# Editing a minibinder against a peptidase A2 domain

The target is a peptidase A2 domain-containing protein from the Microgenomates group, and the sequence used may be just one domain of it.

Target sequence: MAFKFTFREEPSSMFGSVHRPYAPVLFWSEKRKRWLRVFMLVDTGADYTILPKRYANRLGINLSEDTARRSTSGVGGSTAIYILRNTIRAKINTWERKVPLGILDSNSIPPLLGRQGFLETFKVTFHKHVTIFEDK

Starting binder, a helical protein of 88 residues: MILDKKIRRKLKKLRKKLKRQGMKDWLDVFDFVVKAMERLLRNVKKISKKRFLRMMKNLLQFQGFEDDIVKEFIKIAAEAYDKVKKKN

Structure prediction before any mutation:
Amino acid sequence: MAFKFTFREEPSSMFGSVHRPYAPVLFWSEKRKRWLRVFMLVDTGADYTILPKRYANRLGINLSEDTARRSTSGVGGSTAIYILRNTIRAKINTWERKVPLGILDSNSIPPLLGRQGFLETFKVTFHKHVTIFEDK
Amino acid sequence: MILDKKIRRKLKKLRKKLKRQGMKDWLDVFDFVVKAMERLLRNVKKISKKRFLRMMKNLLQFQGFEDDIVKEFIKIAAEAYDKVKKKN
């Protein structure tokens, strides 16, 4: 079985517009007892899944209690990333995985769907402006 | 000013709605989306209304805004496009 997601055109300050490989991913919020949808950029360059800061409260994640704070370097200087202590349940359509999750102390990034625990567990194909997920 | 006073007032009202709904952490992202809309509208002659609204909807959804907020913003964006198109 395969799921396909058409790229989405959006404005870009640098190029006028770009087409981005988005996928809708549901995250289970243990505190809120519900699945919450996040439109995520499918990013093979991301070692693990990262959400911008604004999603912490939406997912019911307490940064002081549920995460370990790390300092990251190299991207625009020093930035904090909060690594969730336990994996989080994430689902694309019907396929559920347990994923490590980082929350960046900034809203300057898109939600990034990364390799560890998620992308690398599927056959992922980019063909023209379509992203195809197949359970391998 | 690419957005007239009426459009800016409607956007300010929508921004206040977000604040009342406890979405304070999303206000900087709302402002980013407004700036992106302004950039597109400066090129209104080169962008169809359908394409403009599609890009704005995609951006709003990607930033994580709820469907009701997306619908309200898109109504404002459509009005803004028509007003800017008439001036050009």

The target's site includes a strand bearing Arg8, Glu9, Glu10 and Pro11, the loop after it, and further strands bearing Tyr22, Arg37 and Phe39. A helix contributes Arg54, Tyr55 and Arg58. All structures and binding effects here are predicted by computer; none was measured in a laboratory.

Each mutant is made from the best design so far and compared with it. Edits are always to the binder, and target residues are called out as such.

## Ala36Arg and Glu66Gln

Ala36, in helix 2, rests on target Pro11, and loop residue Glu66 forms a salt bridge with target Arg58. What happens if they become arginine and glutamine?

The pair is predicted to be neutral and is not kept. Arg36 still meets the proline, while Gln66 only grazes the arginine, suggesting that this salt bridge is dispensable.

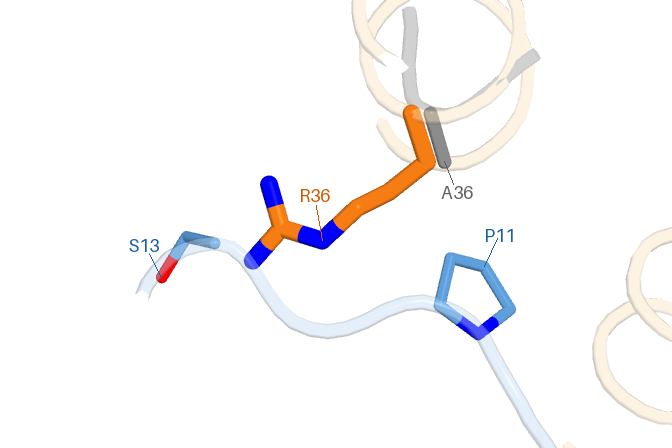
Ala36Arg near target Pro11 and Ser13, with the old side chain gray, the new one orange and target residues blue. Dashes in these pictures mark polar contacts in a single prediction; the text counts only contacts that most of the models share.

## Leu59Glu and Gln63Arg

In helix 3, Leu59 lies against target Glu10 and Pro11, and Gln63 hydrogen-bonds to target Arg54 and Tyr55. How do charged replacements fare?

The modelled interaction gets weaker. Glu59 sits close to target Glu10, and Arg63 close to target Arg54, so repulsion between like charges is a likely cause.

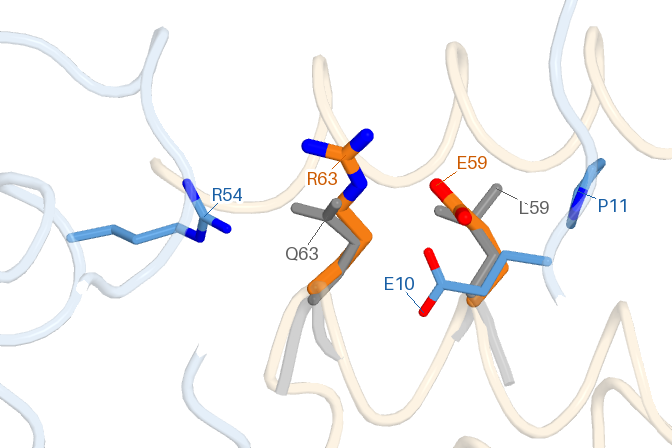
Gln63Arg and Leu59Glu with target Glu10, Pro11 and Arg54.

## Arg39Phe and Met55Val

Arg39, in helix 2, touches target Ser13, while Met55, in helix 3, covers target Glu9 and Glu10. What do phenylalanine and valine do here?

The calculation disfavors them. Yet Phe39 also reaches target Ser12 and Gly16, and Val55 adds target Pro11, so the contacts leave the result unexplained.

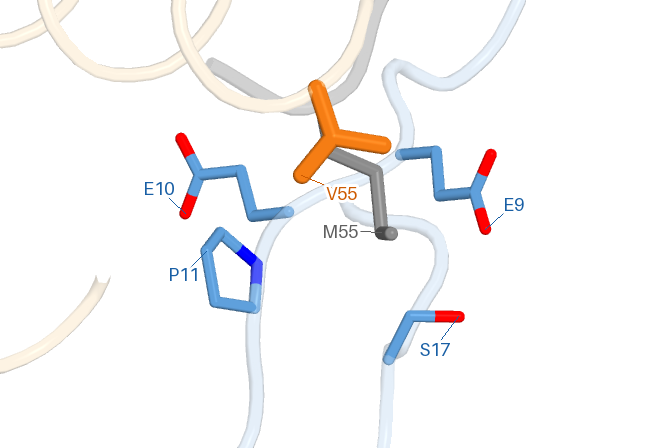
Met55Val with target Glu9, Glu10, Pro11 and Ser17.

## Met23Asp and Gln63Trp

Loop residue Met23 only brushes target Arg58, and Gln63 bonds to the target's helix. What follows from an acid at the first and a large ring at the second?

The edits are predicted to weaken binding. Asp23 finds no lasting partner. Trp63 reaches target Ile109 and Pro110 but keeps only its backbone hydrogen bond to target Arg54. The binder's Asp25 and Trp26 lose contacts too, perhaps displaced by the ring.

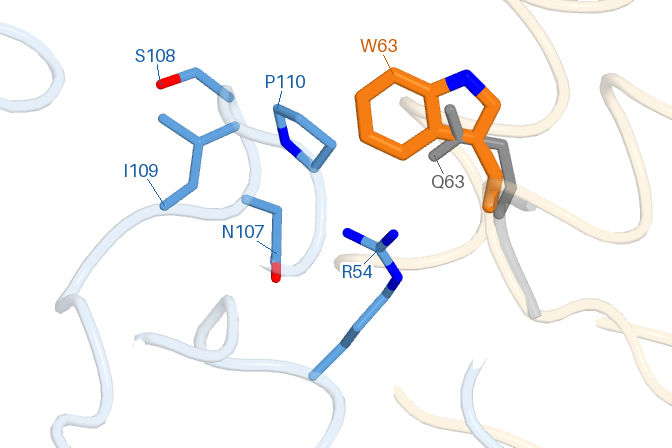
Gln63Trp with target Arg54, Ile109 and Pro110.

## Val29Thr, Arg51His, Met55Arg and Gln61Ile

Val29, in helix 2, touches target Arg54 and Asn107. In helix 3, Arg51 pairs with target Glu9 and bonds to target Ser17, Met55 lies on the same strand as that glutamate, and Gln61 meets target Arg8 and Phe39. How does replacing them all turn out?

It is predicted to be strongly deleterious. The binder can no longer be placed reliably. Losing the polar anchors at 51 and 61 may contribute, but no edit can be singled out.

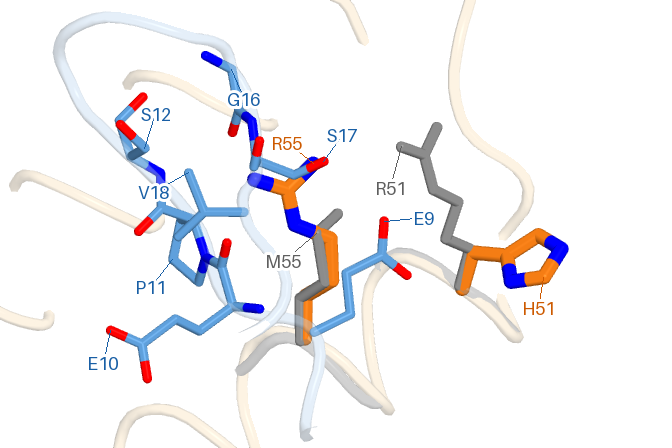
Met55Arg and Arg51His, laid onto the earlier design's pose, near target Glu9, Glu10 and Ser17.

## Ala36Met, Arg51Asn, Met55Glu and Gln63Leu

Ala36, Arg51 and Met55 face the target stretch from Glu9 to Pro11, while Gln63 faces the target's helix. What does this set of replacements do?

The calculation disfavors the mutant. The binder shifts, positions 36, 51 and 55 all lose steady contact, and Leu63 keeps just a backbone bond to target Tyr55. Trading a positive charge for a negative one beside an acidic strand plausibly loosens that side.

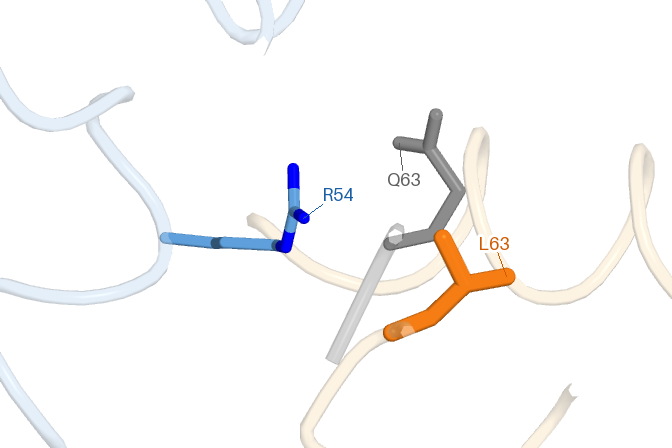
Gln63Leu beside target Arg54.

## Met23Glu and Phe62Thr

Met23 lies at the fringe of target Arg58. Phe62, in helix 3, nestles among target Tyr22, Phe39, Met40, Leu41, Pro110 and Pro111. What if both become polar?

The modelled interaction gets stronger, and both edits are carried forward. Glu23 forms a salt bridge with target Arg58. Thr62 hydrogen-bonds to target Glu10 while still touching target Tyr22 and Phe39, and the binder's Asp67 now pairs with target Arg37. These polar links may outweigh the lost packing, though the credit cannot be divided.

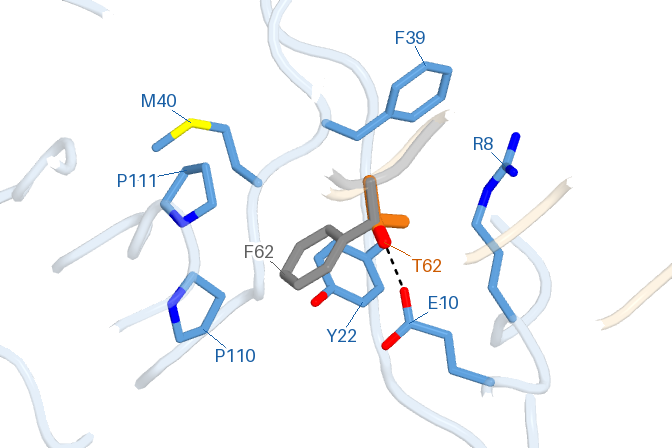
Phe62Thr with target Glu10, Tyr22, Phe39, Pro110 and Pro111.

## Thr62Asn and Glu66Tyr

Thr62 now bonds to target Glu10, and Glu66 pairs with target Arg58. How do asparagine and tyrosine compare?

Predicted binding hardly moves, so neither is adopted. Asn62 hydrogen-bonds to target Arg8 and Glu10, and Tyr66 to target Arg58. The new bonds may offset the salt bridges lost at binder positions 66 and 67.

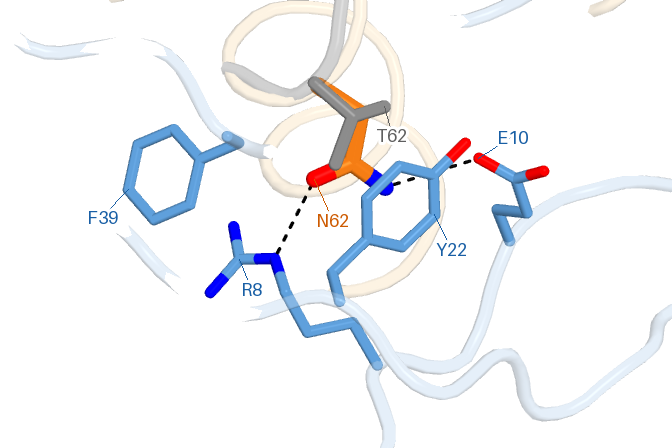
Thr62Asn with target Arg8, Glu10, Tyr22 and Phe39.

## Val29Glu and Leu60Ala

Val29 leans on target Arg54, whereas Leu60, in helix 3, has no lasting contact with the target. What comes of charging one and trimming the other?

The pair is predicted to be beneficial and joins the best design so far. Glu29 keeps the packing and adds a salt bridge to target Arg54, although Gln63 loses its side-chain bond there. Ala60 stays out of contact, making the charge pair the likelier explanation.

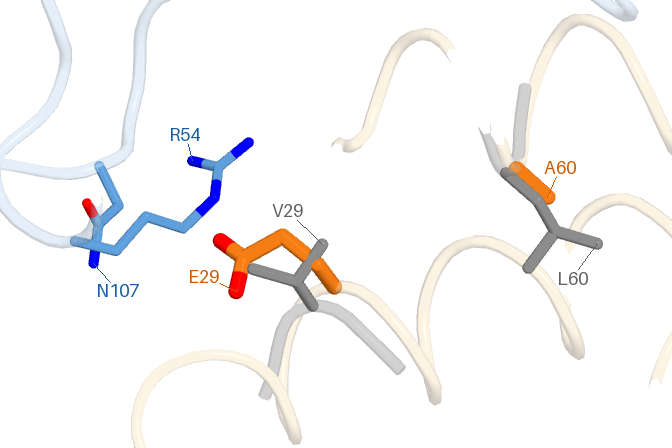
Val29Glu and Leu60Ala with target Arg54 and Asn107.

## Leu18Met, Trp26Phe, Ala36Ser and Asn88Ala

Loop residue Trp26 lies across target Arg54, Tyr55 and Arg58, and Ala36 touches target Pro11. Leu18, in helix 1, and terminal Asn88 have no steady partners on the target. What is their combined effect when edited?

The calculation favors this mutant, and all its edits are kept. Phe26 covers the same residues, Ser36 only skims the proline, and Met18 and Ala88 remain uninvolved. The smaller ring may let its neighbors settle, since the binder's Asp25 and Glu66 gain packing, but the cause is uncertain.

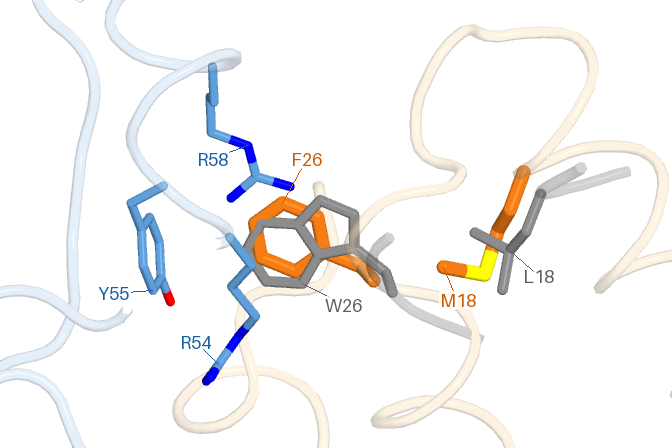
Trp26Phe and Leu18Met with target Arg54, Tyr55 and Arg58.

## Gln63Tyr and Glu66Met

Gln63 now holds target Arg54 through a backbone hydrogen bond, and Glu66 both packs and pairs with target Arg58. Do tyrosine and methionine change anything?

They are predicted to be neutral and are left behind. Tyr63 preserves the backbone bond, and Met66 lies against the arginine. Again the charge at 66 appears optional.

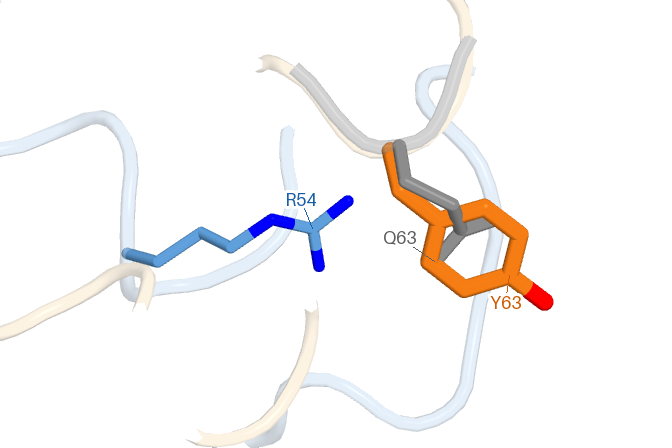
Gln63Tyr beside target Arg54.

## Glu29Tyr, Arg51Lys, Thr62Asp and Glu66Arg

Glu29 and Glu66 pair with target Arg54 and Arg58, Arg51 with target Glu9, and Thr62 bonds to target Glu10. What does rearranging these charges do?

The modelled interaction gets much weaker. Tyr29 gives up its salt bridge, and Lys51 keeps its own but loses target Ser17. Asp62 pairs with target Arg8 yet crowds target Glu10, while Arg66 approaches target Arg58. Those like-charge encounters probably add to the cost.

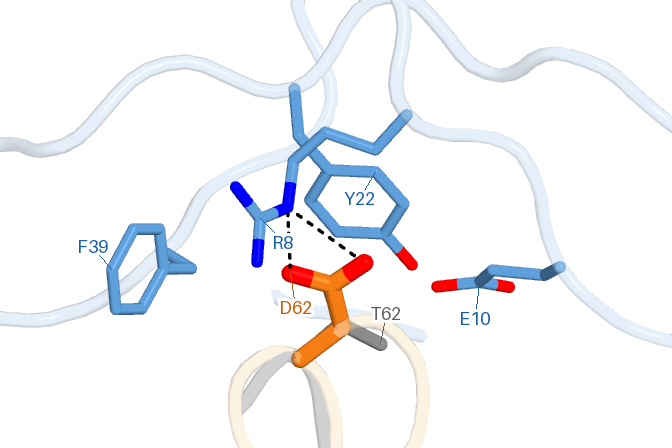
Thr62Asp with target Arg8, Glu10, Tyr22 and Phe39.

## Met56Tyr and Thr62Trp

Met56, in helix 3, hardly reaches target Pro11, and Thr62 sits against target Glu10 and Tyr22. How are aromatic rings received?

The calculation disfavors them. Tyr56 gains the proline and Trp62 reaches target Pro110, but the hydrogen bond to target Glu10 disappears. The binder's Arg39 and Leu40 also lose their contacts, so the added bulk may push helix 2 away.

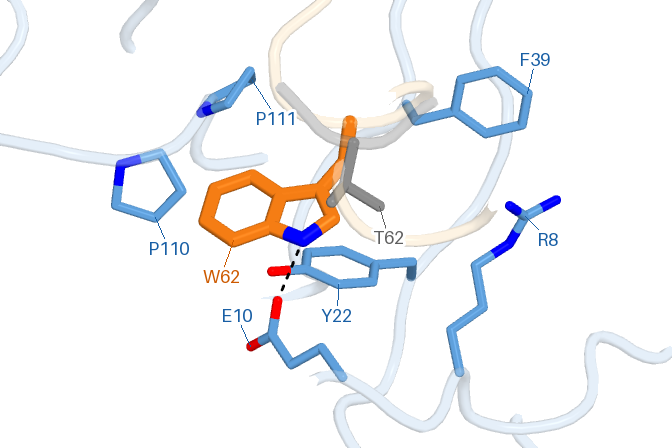
Thr62Trp with target Glu10, Tyr22 and Pro110.

## Asn58Trp and Gln63Asp

Asn58, in helix 3, hydrogen-bonds to target Arg8 and the backbone of target Glu9, while Gln63 bonds to target Arg54. What about tryptophan and aspartate?

They are predicted to weaken binding severely. No dependable bound arrangement emerges. A bulky ring probably cannot reproduce asparagine's bonds to the strand, although Asp63 may share responsibility.

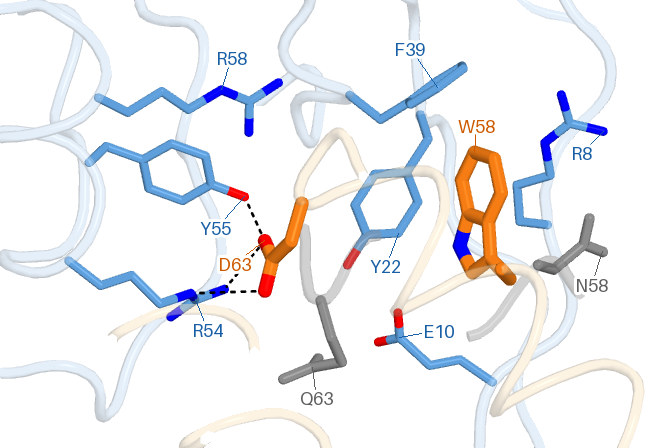
Asn58Trp and Gln63Asp with target Arg8, Glu10, Arg54 and Arg58.

## Glu23Val, Asp25Gln, Leu40Gly and Asp67Asn

Glu23 pairs with target Arg58, and Asp67, in helix 4, with target Arg37. Loop residue Asp25 touches target Arg54, and Leu40, in helix 2, touches target Pro11. What happens when the acids are neutralized and the leucine becomes glycine?

The mutant is strongly disfavored by the calculation. Gln25 keeps its contact, but Val23 scarcely reaches its arginine, Asn67 makes only a hydrogen bond, and Gly40 leaves the proline. Lost charge attraction is a plausible cause, and glycine may also destabilize the helix.

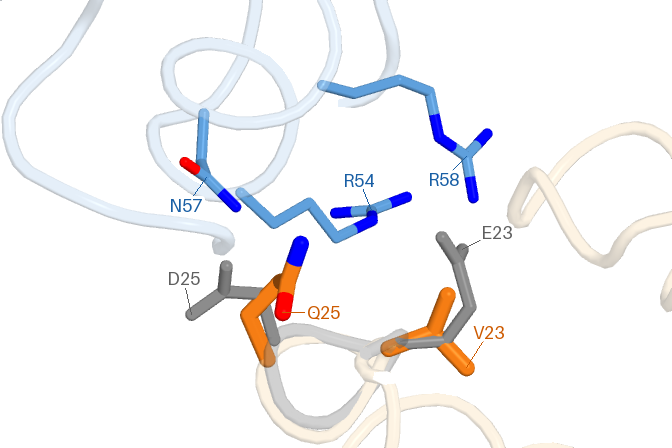
Asp25Gln and Glu23Val with target Arg54, Asn57 and Arg58.

## Glu29Asp and Gln61Asn

Glu29 pairs with target Arg54, and Gln61 bonds to target Arg8 while touching target Phe39. Does shortening each by one carbon matter?

It is predicted to be deleterious. Asp29 retains the salt bridge, but Asn61 and the neighboring Asn58 both lose their hydrogen bonds to target Arg8. That points toward reach at 61 as the problem.

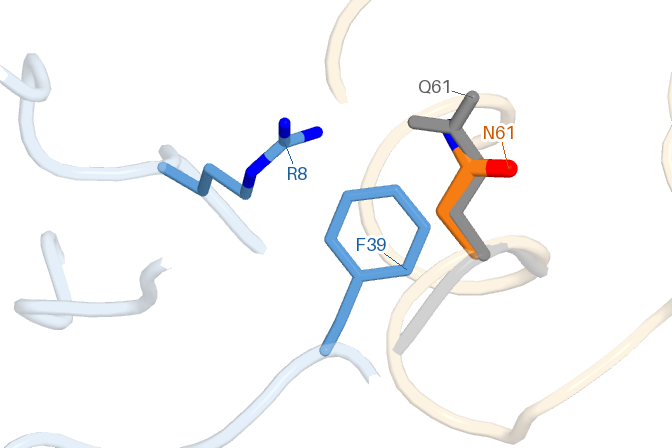
Gln61Asn with target Arg8 and Phe39.

## Glu29Tyr and Arg54Phe

Glu29 forms a salt bridge with the target's Arg54. The binder's own Arg54, in helix 3, forms one with target Glu9. How do rings compare with these charges?

Predicted binding becomes far weaker. Tyr29 packs against the target arginine and bonds to the backbone of target Asn107, while Phe54 only grazes target Glu9. The new contacts apparently cannot repay the lost salt bridges.

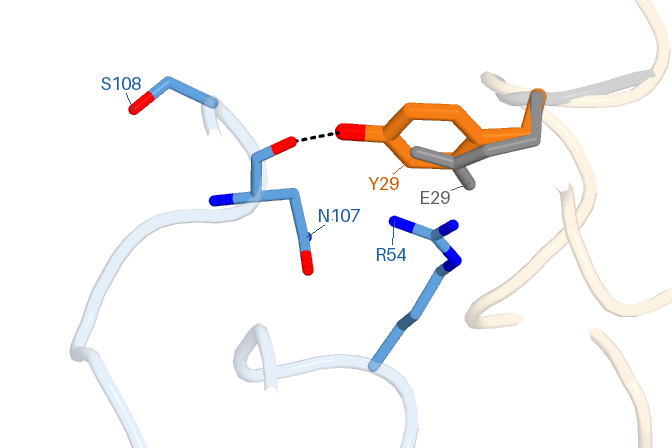
Glu29Tyr with target Arg54, Asn107 and Ser108.

## Glu23Gly and Glu29Leu

Glu23 and Glu29 pair with target Arg58 and Arg54, respectively. What do glycine and leucine make of these positions?

The modelled interaction gets weaker. Gly23 has no steady partner, Leu29 offers packing alone, and the binder's Asp25 and Phe26 lose contacts nearby. The target's basic helix seems to prefer acidic partners here.

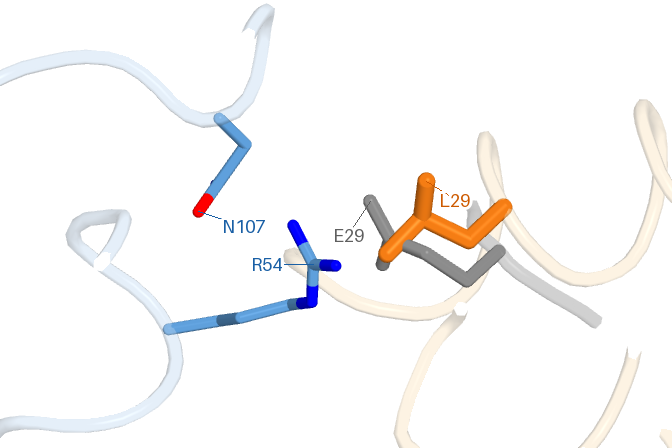
Glu29Leu with target Arg54 and Asn107.

## The resulting design

The best design overall carries Leu18Met, Met23Glu, Trp26Phe, Val29Glu, Ala36Ser, Leu60Ala, Phe62Thr and Asn88Ala. The calculation favors it by a wide margin over the start and models its interface with confidence.

Final sequence: MILDKKIRRKLKKLRKKMKRQGEKDFLDEFDFVVKSMERLLRNVKKISKKRFLRMMKNLAQTQGFEDDIVKEFIKIAAEAYDKVKKKA

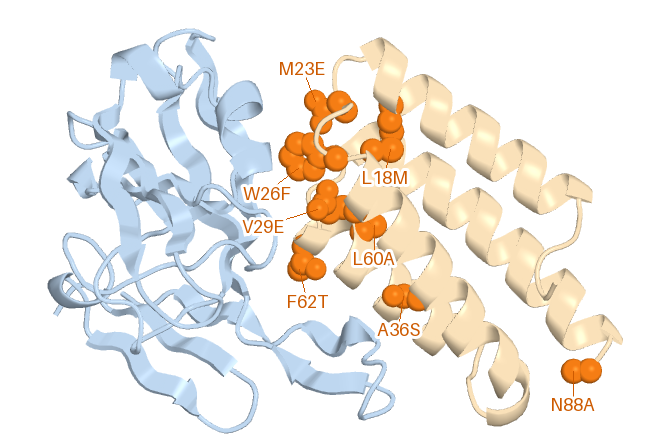
The final complex, with the target pale blue, the binder pale orange and side chains that differ from the start as orange spheres.

## What this target wants

Because edits came in groups, preferences at single positions remain inferences. Facing the target's basic helix, the predictions favor glutamates at binder positions 23 and 29, with phenylalanine at 26 lying across target Arg54, Tyr55 and Arg58. Binder residues 63 and 64 add backbone hydrogen bonds, and Asp67 pairs with target Arg37. Position 66 is more forgiving, accepting glutamine, tyrosine or methionine in the combinations tried.

Along the target's strand, they favor arginines at binder positions 51 and 54 for target Glu9, Asn58 and Gln61 for target Arg8, and a small, uncharged polar residue at 62 for target Glu10. Nonpolar side chains at 40, 55 and 59 cover target Pro11.

The predictions argue against acids at 59 or 62 beside target Glu10, arginines at 63 or 66 beside the basic helix, and tryptophan at 58, 62 or 63. Extra packing generally seems a poor trade for the polar links that hold this interface together.